# Reading a nanobody interface on a CheW-like domain

A loop tyrosine, offering both an aromatic ring and a hydroxyl, distinguishes this site on a CheW-like domain-containing protein from Carnobacteriaceae. Much of the remaining site lies on strands.

Target sequence: MQLIVFKLKEHFYGFETENIEEITTTLKETVIPQGPSWTKGLVNLRGQIMTLIDLEIVLNGSSTSKNIWYNNTIIVNREDNPVAFMVGKVIGVTDIDTDQIQMMNEEMNMLVSGYVFAYNEMVSIIELESILIEKEEVS

Starting nanobody (VHH): QLQLVESGGGLVQAGGSMRLSCAASGFISNDNMGWHRQAPGKQRELVAKIFSRFILYDDSVKGRFTISRDNTKNTVYLQMNSLKVEDTAVYYCAADVNYYGGPEEYWGQGTQVTVSS

This is the structural model for those sequences.
Amino acid sequence: MQLIVFKLKEHFYGFETENIEEITTTLKETVIPQGPSWTKGLVNLRGQIMTLIDLEIVLNGSSTSKNIWYNNTIIVNREDNPVAFMVGKVIGVTDIDTDQIQMMNEEMNMLVSGYVFAYNEMVSIIELESILIEKEEVS
Amino acid sequence: QLQLVESGGGLVQAGGSMRLSCAASGFISNDNMGWHRQAPGKQRELVAKIFSRFILYDDSVKGRFTISRDNTKNTVYLQMNSLKVEDTAVYYCAADVNYYGGPEEYWGQGTQVTVSS
């Protein structure tokens, strides 16, 4: 499998690259009045409007929006429904053998499927589909 | 051992163009290659990076600089157009190797780019 590895605050995470459309710098949002806490707002990327999701809130439930170092945006497009994720610094893309994935304890974060060593760091693998389904059910 | 050799730097007038090349000697198991720069008294910063099918540009160069790669020559290029005095820096080629046991970060020795007004 191929992962994109990125930093979110002091921790390293990975997405599978299959549904990733684009990686770019920060995007300026339009605030959604009374929107969900995990939504930073709406962004316009070359005429396409999409939700900008605060991945730190999604994974850890805390709001540190004023002090989060937002460096990169990862655009995921699934079934013509693009969404944007706020992340820290994108480190790179790495190929991993699925045999290298260590499984998480089931009592851990349900959005993290396992971890792997890459870039001399422990990288937590995020289940993108689980995030998208969870947020669709809440809305 | 992977070695990176930059070429193409020099003096150019503002508004001009320049092309940098970085040839890699050795095995690269990953497509993570890019350019960084360091101006006098500043920290080294990302300019452009290719990683897999993705390209990332720093905002200060987006639209003016183009990164490209020739996998048959194991070479990455930086085409720099509409150069500004603030683009003056030492430009470094960098590559990551993701092969058994994780990536290693490799750097060239750098090439000076000087943009005169």
């Amino acid at each position: 499998m191929q992962l994109i590895v990125f930093k979110l605050k002091e921790h390293f995470y990975g997405f599978e690259t299959e549904n990733i459309e684009e990686i770019t710098t920060t995007l300026k949002e339009t605030v959604i009045p009374q929107g969900p806490s995990w939504t930073k707002g709406l962004v316009n990327l070359r005429g396409q409007i999409m939700t900008l999701i605060d991945l730190e809130i999604v994974l850890n439930g805390s709001s540190t929006s004023k002090n989060i170092w937002y460096n990169n945006t990862i655009i995921v497009n699934r079934e013509d429904n693009p969404v944007a994720f706020m992340v820290g610094k994108v480190i790179g893309v790495t190929d991993i053998d699925t045999d290298q994935i260590q499984m998480m304890n089931e009592e851990m974060n349900m959005l993290v499927s396992g971890y792997v060593f890459a870039y001399n760091e422990m990288v937590s693998i995020i289940e993108l589909e689980s995030i998208l389904i969870e947020k669709e059910e809440v809305s | 051992q992977l070695q990176l050799v930059e070429s193409g730097g020099g003096l150019v007038q503002a508004g001009g163009s320049m092309r940098l090349s970085c040839a890699a000697s050795g095995f690269i198991s990953n497509d993570n290659m890019g350019w960084h720069r360091q101006a006098p008294g500043k920290q080294r910063e990302l300019v452009a990076k290719i990683f897999s099918r993705f390209i990332l540009y720093d905002d200060s160069v987006k639209g003016r600089f183009t990164i490209s790669r020739d996998n048959t020559k194991n070479t990455v290029y930086l085409q720099m157009n509409s150069l500004k005095v603030e683009d003056t820096a030492v430009y470094y080629c960098a590559a990551d190797v993701n092969y058994y046991g994780g990536p290693e970060e490799y750097w060239g020795q750098g090439t000076q780019v000087t943009v005169s007004s």

Every structure here is computed, and every statement about binding is inferred from those models, with nothing measured. Numbering is sequential along each chain rather than by antibody convention. Each variant mutates the template, the best binder so far, and is compared with it.

## CDR2 and CDR3 along the strands

What happens when binder Phe51 and Asp96 both become Leu? Phe51 rests against target Ile4, Ile23, Val90 and Val93, while Asp96 only grazes Ile91 and Tyr119.

Prediction: The modelled interface improves, and this variant becomes the template. Leu51 meets target Gly92 and Val93, and Leu96 settles against Ile91 and Tyr119. Binder Asn32 and Asn98 gain contacts, though Lys49 loses its hydrogen bond to the target backbone. Replacing a charge beside nonpolar groups plausibly helps, but neither mutation is isolated.

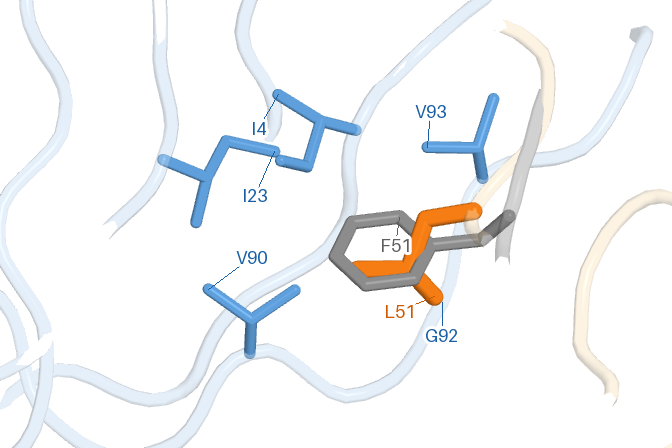
Phe51 to Leu, old side chain gray and new orange, with target Ile4, Ile23, Val90, Gly92 and Val93 in blue. The close-ups each come from a single predicted structure, whose polar contacts are dashed; the text follows the consensus of the predictions, so the two can differ.

Binder Ile55 merely brushes target Ile23. How does Ile55 to Thr fare?

Prediction: It scores below the template. Threonine makes the same marginal contact, so the contacts do not explain the loss.

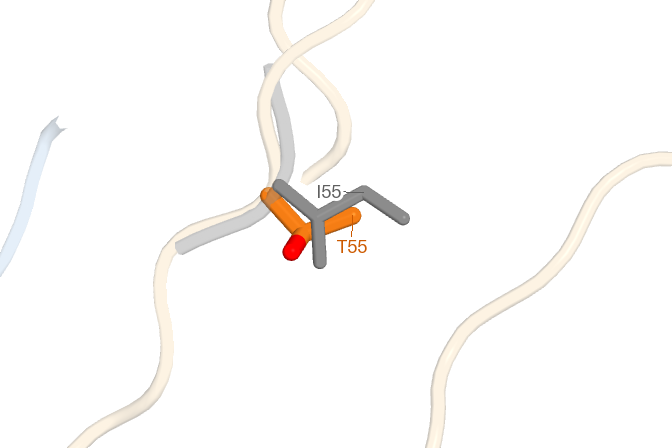
Ile55 to Thr, with no target residue near enough to draw.

What does Asn98 to Met do? This binder asparagine hydrogen-bonds to target Thr94 and the Tyr119 backbone, and lies against Tyr119.

Prediction: Predicted affinity falls sharply, and no reliable pose emerges. Methionine lacks the amide that probably anchors CDR3 here.

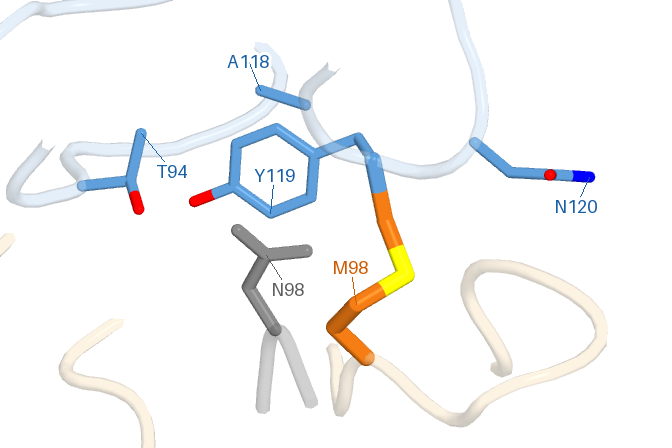
Asn98 to Met, with target Thr94, Ala118, Tyr119 and Asn120.

What if binder Arg53 and Asn98 both become Leu? Arg53 hydrogen-bonds to the target backbone at Thr17 and Ile20, while Asn98 holds Thr94 and Tyr119.

Prediction: The variant scores far below the template and cannot be placed with confidence. Both mutations remove hydrogen-bonding groups, and this pairing cannot separate their effects.

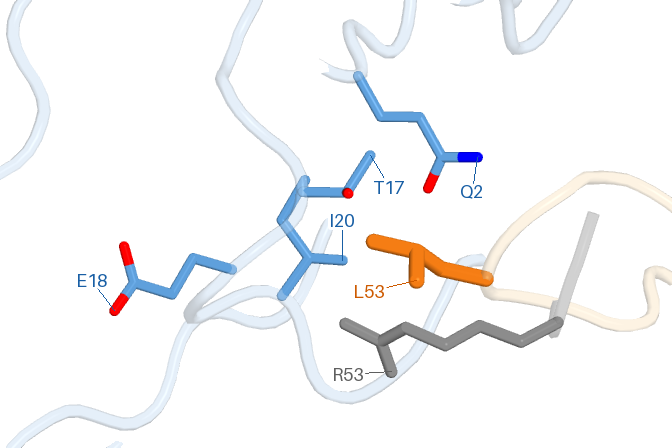
Arg53 to Leu, overlaid on the template's pose, with target Gln2, Thr17, Glu18 and Ile20.

## CDR2 and the target's N-terminal region

Binder Phe54 nestles among target Thr17, Ile20, Ile23 and Val93. What follows from Phe54 to Lys?

Prediction: The variant is predicted to bind much more weakly, with no dependable pose. A charged amine is probably a poor partner for this largely nonpolar patch.

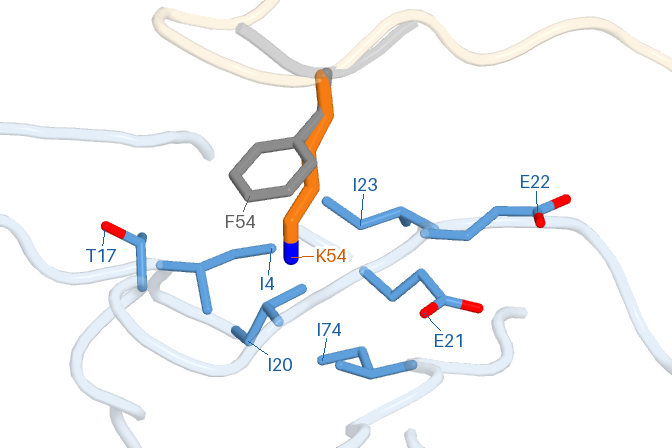
Phe54 to Lys, overlaid on the template's pose, near target Thr17, Ile20 and Ile23.

How do Ser52 to Ala and Leu56 to Arg fare together? Binder Ser52 hydrogen-bonds to target Gln2 and touches Val93, while Leu56 leans on Thr24.

Prediction: The modelled interface deteriorates severely, leaving the placement uncertain. The missing hydroxyl, the bulky new charge or both could be responsible.

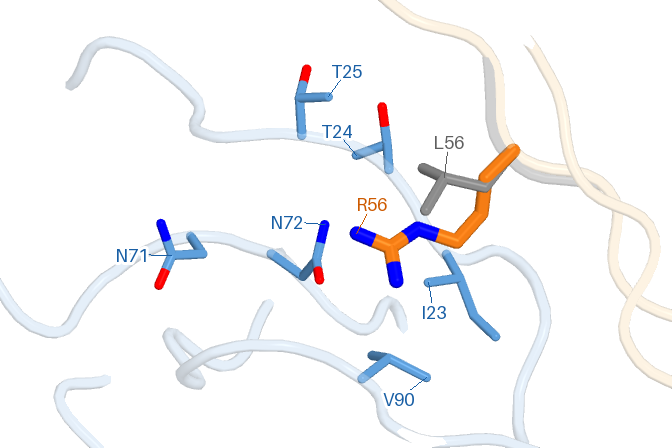
Leu56 to Arg, overlaid on the template's pose, near target Ile23, Thr24 and Thr25.

## Around target Val93 and Thr94

What comes of Asn98 to Phe, which replaces the binder amide bonded to target Thr94 and Tyr119?

Prediction: Predicted affinity falls. The ring lies against target Val93, Thr94 and Tyr119, but the amide's hydrogen bonds disappear. Binder Asn32 also loses its bond to Tyr119, and binder Pro103 its contact with Asn120. Added packing apparently compensates only partly.

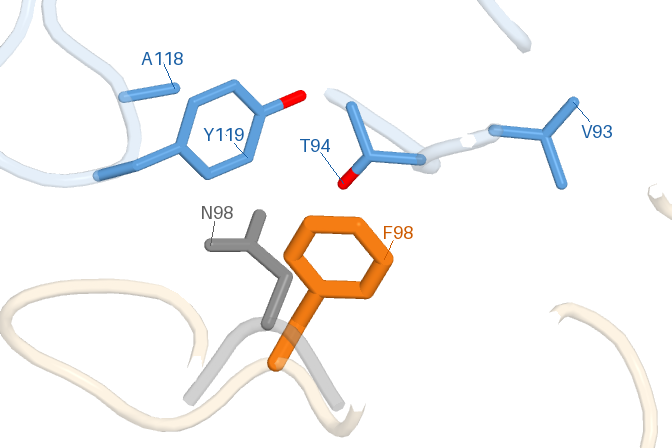
Asn98 to Phe, with target Val93, Thr94, Ala118 and Tyr119.

And Asn98 to Leu alone, starting from the same bonds to target Thr94 and Tyr119?

Prediction: This variant scores far below the template, without a trustworthy pose. Leucine is close to asparagine in size, which points to lost hydrogen bonding. This mutation could account for the earlier paired result, leaving the effect of Arg53 to Leu unknown.

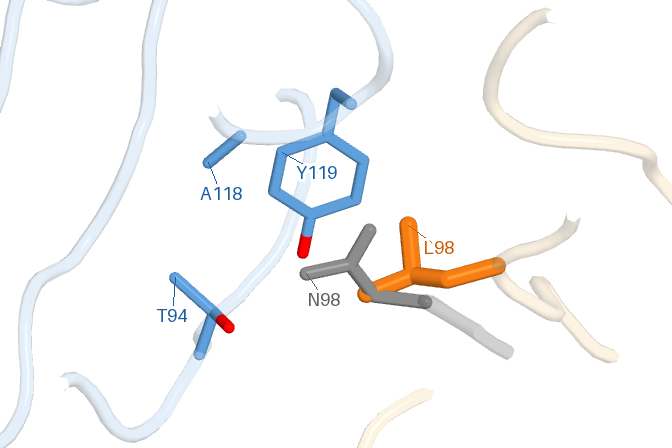
Asn98 to Leu, with target Thr94, Ala118 and Tyr119.

Binder Ser52 bonds to target Gln2 beside Val93. What does Ser52 to Thr change?

Prediction: Predicted affinity drops steeply. Threonine still touches Val93 but loses the Gln2 bond, although binder Lys49 regains its bond to the target Ile91 backbone. The extra methyl may turn the hydroxyl away from its partner.

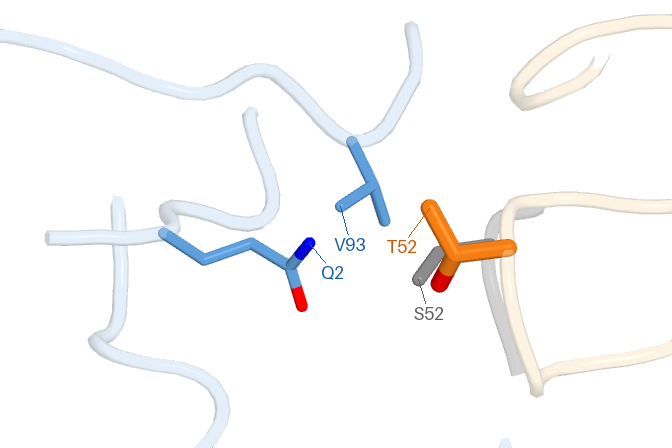
Ser52 to Thr, with target Gln2 and Val93.

How does Phe54 to Gln fare where the binder ring meets target Thr17, Ile20, Ile23 and Val93?

Prediction: Much weaker binding is predicted, and no convincing pose is found. Glutamine is neutral, so lost hydrophobic packing is a likelier common explanation for this and the lysine result than charge.

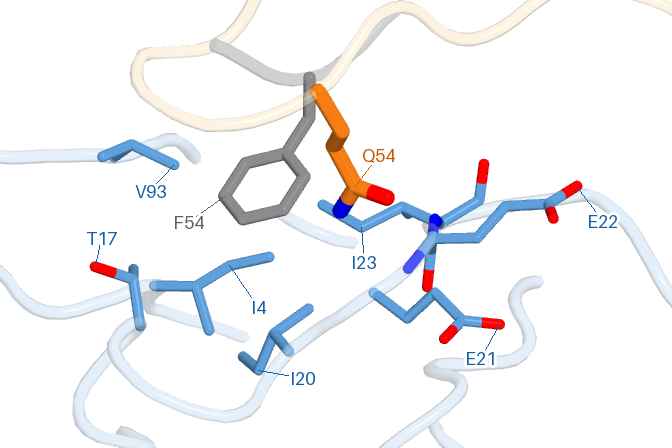
Phe54 to Gln, overlaid on the template's pose, near target Thr17, Ile20, Ile23 and Val93.

## The target loops at Tyr119 and Thr17

Binder Gly102 scarcely reaches target Asn120. What is the effect of Gly102 to Arg?

Prediction: Predicted affinity rises, and the mutation joins the template. Arg102 itself has no stable target contact. However, binder Asn98 now presses against target Thr94 and Ala118, and binder Gly101 gains a backbone-to-backbone hydrogen bond with Tyr119. Replacing a flexible glycine may favor a loop shape that seats its neighbors better.

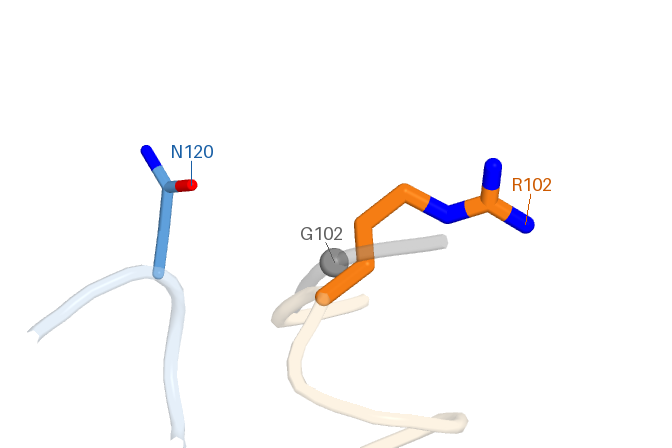
Gly102 to Arg, with target Asn120.

What about Gly101 to Tyr? This binder glycine pairs its backbone with those of target Tyr119 and Asn120.

Prediction: The modelled interface deteriorates greatly. Tyrosine reaches target Gln100 and Phe117 and keeps the Asn120 bond, but the Tyr119 bond goes, as does binder Asn98's contact with Ala118. Accommodating a side chain probably displaces the loop.

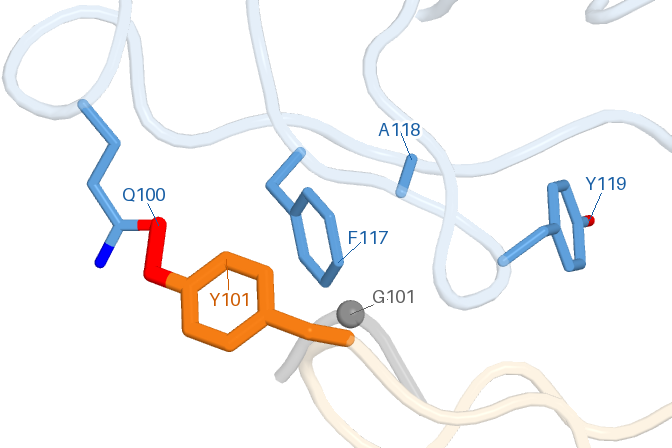
Gly101 to Tyr, with target Gln100, Phe117, Ala118 and Tyr119.

What results from Arg53 to Lys with Leu56 to Asn? Binder Arg53 bonds to the target backbone at Thr17 and Ile20, and Leu56 contacts Thr24.

Prediction: The pair scores far below the template, with its pose unresolved. Lysine may not reproduce arginine's spread of hydrogen-bond donors, and asparagine offers less nonpolar surface, but neither can be singled out.

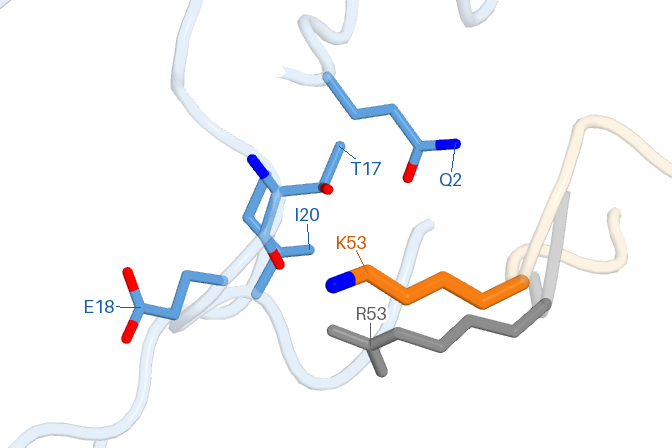
Arg53 to Lys, overlaid on the template's pose, with target Gln2, Thr17, Glu18 and Ile20.

Binder Pro103 sits against target Tyr119 and Asn120. How does Pro103 to Ala compare?

Prediction: It is predicted to bind more tightly and becomes the template. Alanine keeps the Tyr119 contact, and its backbone hydrogen-bonds to Asn120. Proline lacks a backbone NH, so freeing that group or relaxing the loop may explain the gain.

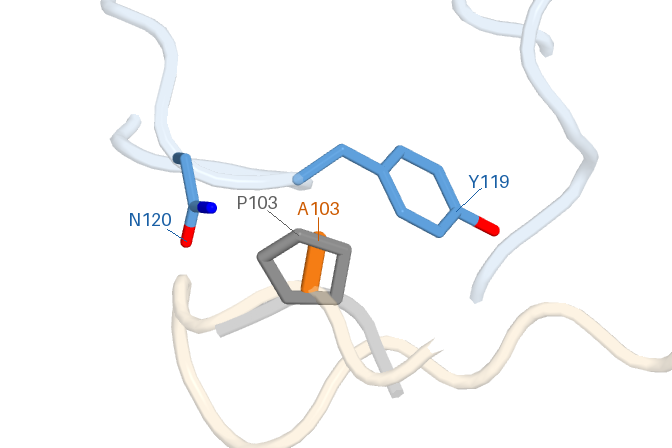
Pro103 to Ala, with target Tyr119 and Asn120.

What does Phe54 to Leu do? In this template the binder ring contacts target Thr17, Ile20, Glu21, Ile23 and Val93.

Prediction: Predicted affinity falls. Leucine retains only Ile20 and Ile23, although binder Asn32 and Leu56 pick up contacts with target Val93 and Ile23, respectively. A smaller hydrophobic group seems to cover only part of the patch.

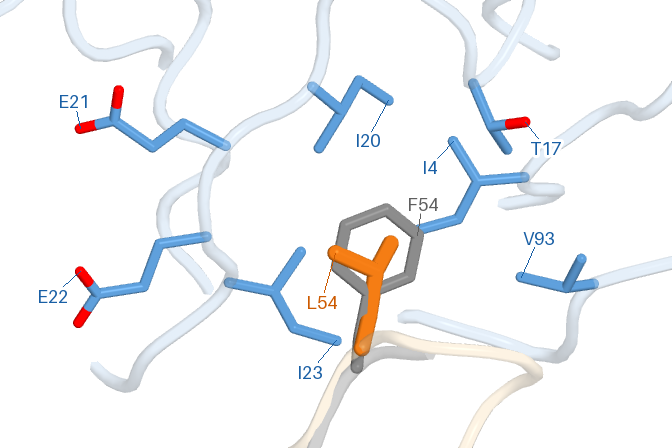
Phe54 to Leu, near target Thr17, Ile20, Glu21, Ile23 and Val93.

How do Gly101 to Ile and Ala103 to Met fare together? Binder Gly101 bonds to the backbones of target Tyr119 and Asn120, while Ala103 touches Tyr119 and bonds to Asn120.

Prediction: The variant scores far below the template. Met103 preserves alanine's contacts, whereas Ile101 loses its backbone bonds and only skims target Phe117 and Asn120. That suggests position 101 is responsible, though the mutations are not separated.

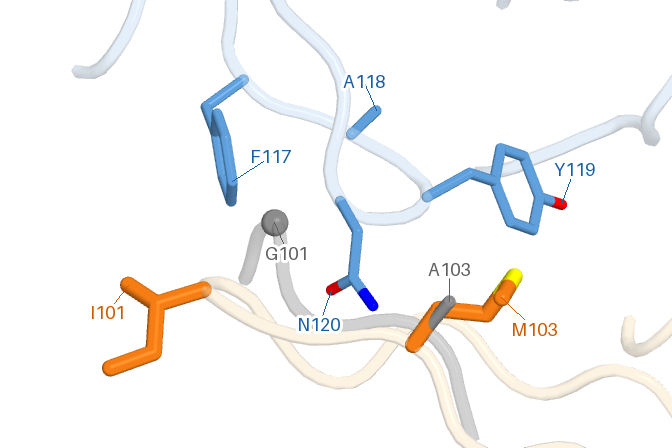
Gly101 to Ile and Ala103 to Met, with target Phe117, Ala118, Tyr119 and Asn120.

## The whole interface

The best design carries Phe51 to Leu, Asp96 to Leu, Gly102 to Arg and Pro103 to Ala. It scores far above the start, with a confidently predicted interface.

Final sequence: QLQLVESGGGLVQAGGSMRLSCAASGFISNDNMGWHRQAPGKQRELVAKILSRFILYDDSVKGRFTISRDNTKNTVYLQMNSLKVEDTAVYYCAALVNYYGRAEEYWGQGTQVTVSS

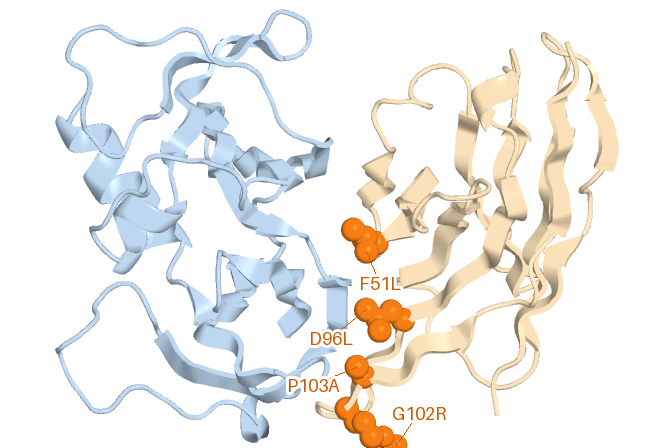
The final complex, target pale blue and binder pale orange, with side chains that differ from the start as orange spheres.

In the binder's CDR2, the predictions favor an aromatic Phe54 over the target's Ile20 and Ile23 patch and a small Ser52 bonded to target Gln2. Binder Arg53 and Leu56 are sensible to retain, although neither is mutated alone. Leucines at 51 and 96 are favored as a pair, meeting target Val93, Ile91 and Tyr119. Binder Asn32, Lys49, Asp59 and Lys62 supply further hydrogen bonds whose importance is untested.

In CDR3, the predictions favor a close hydrogen-bonded fit around target Thr94, Tyr119 and Asn120: asparagine at 98, glycine at 101 and alanine at 103, with Arg102 apparently helping indirectly. They argue against hydrophobic replacements at 98, bulk at 101, branching at 52, and polar or smaller side chains at 54.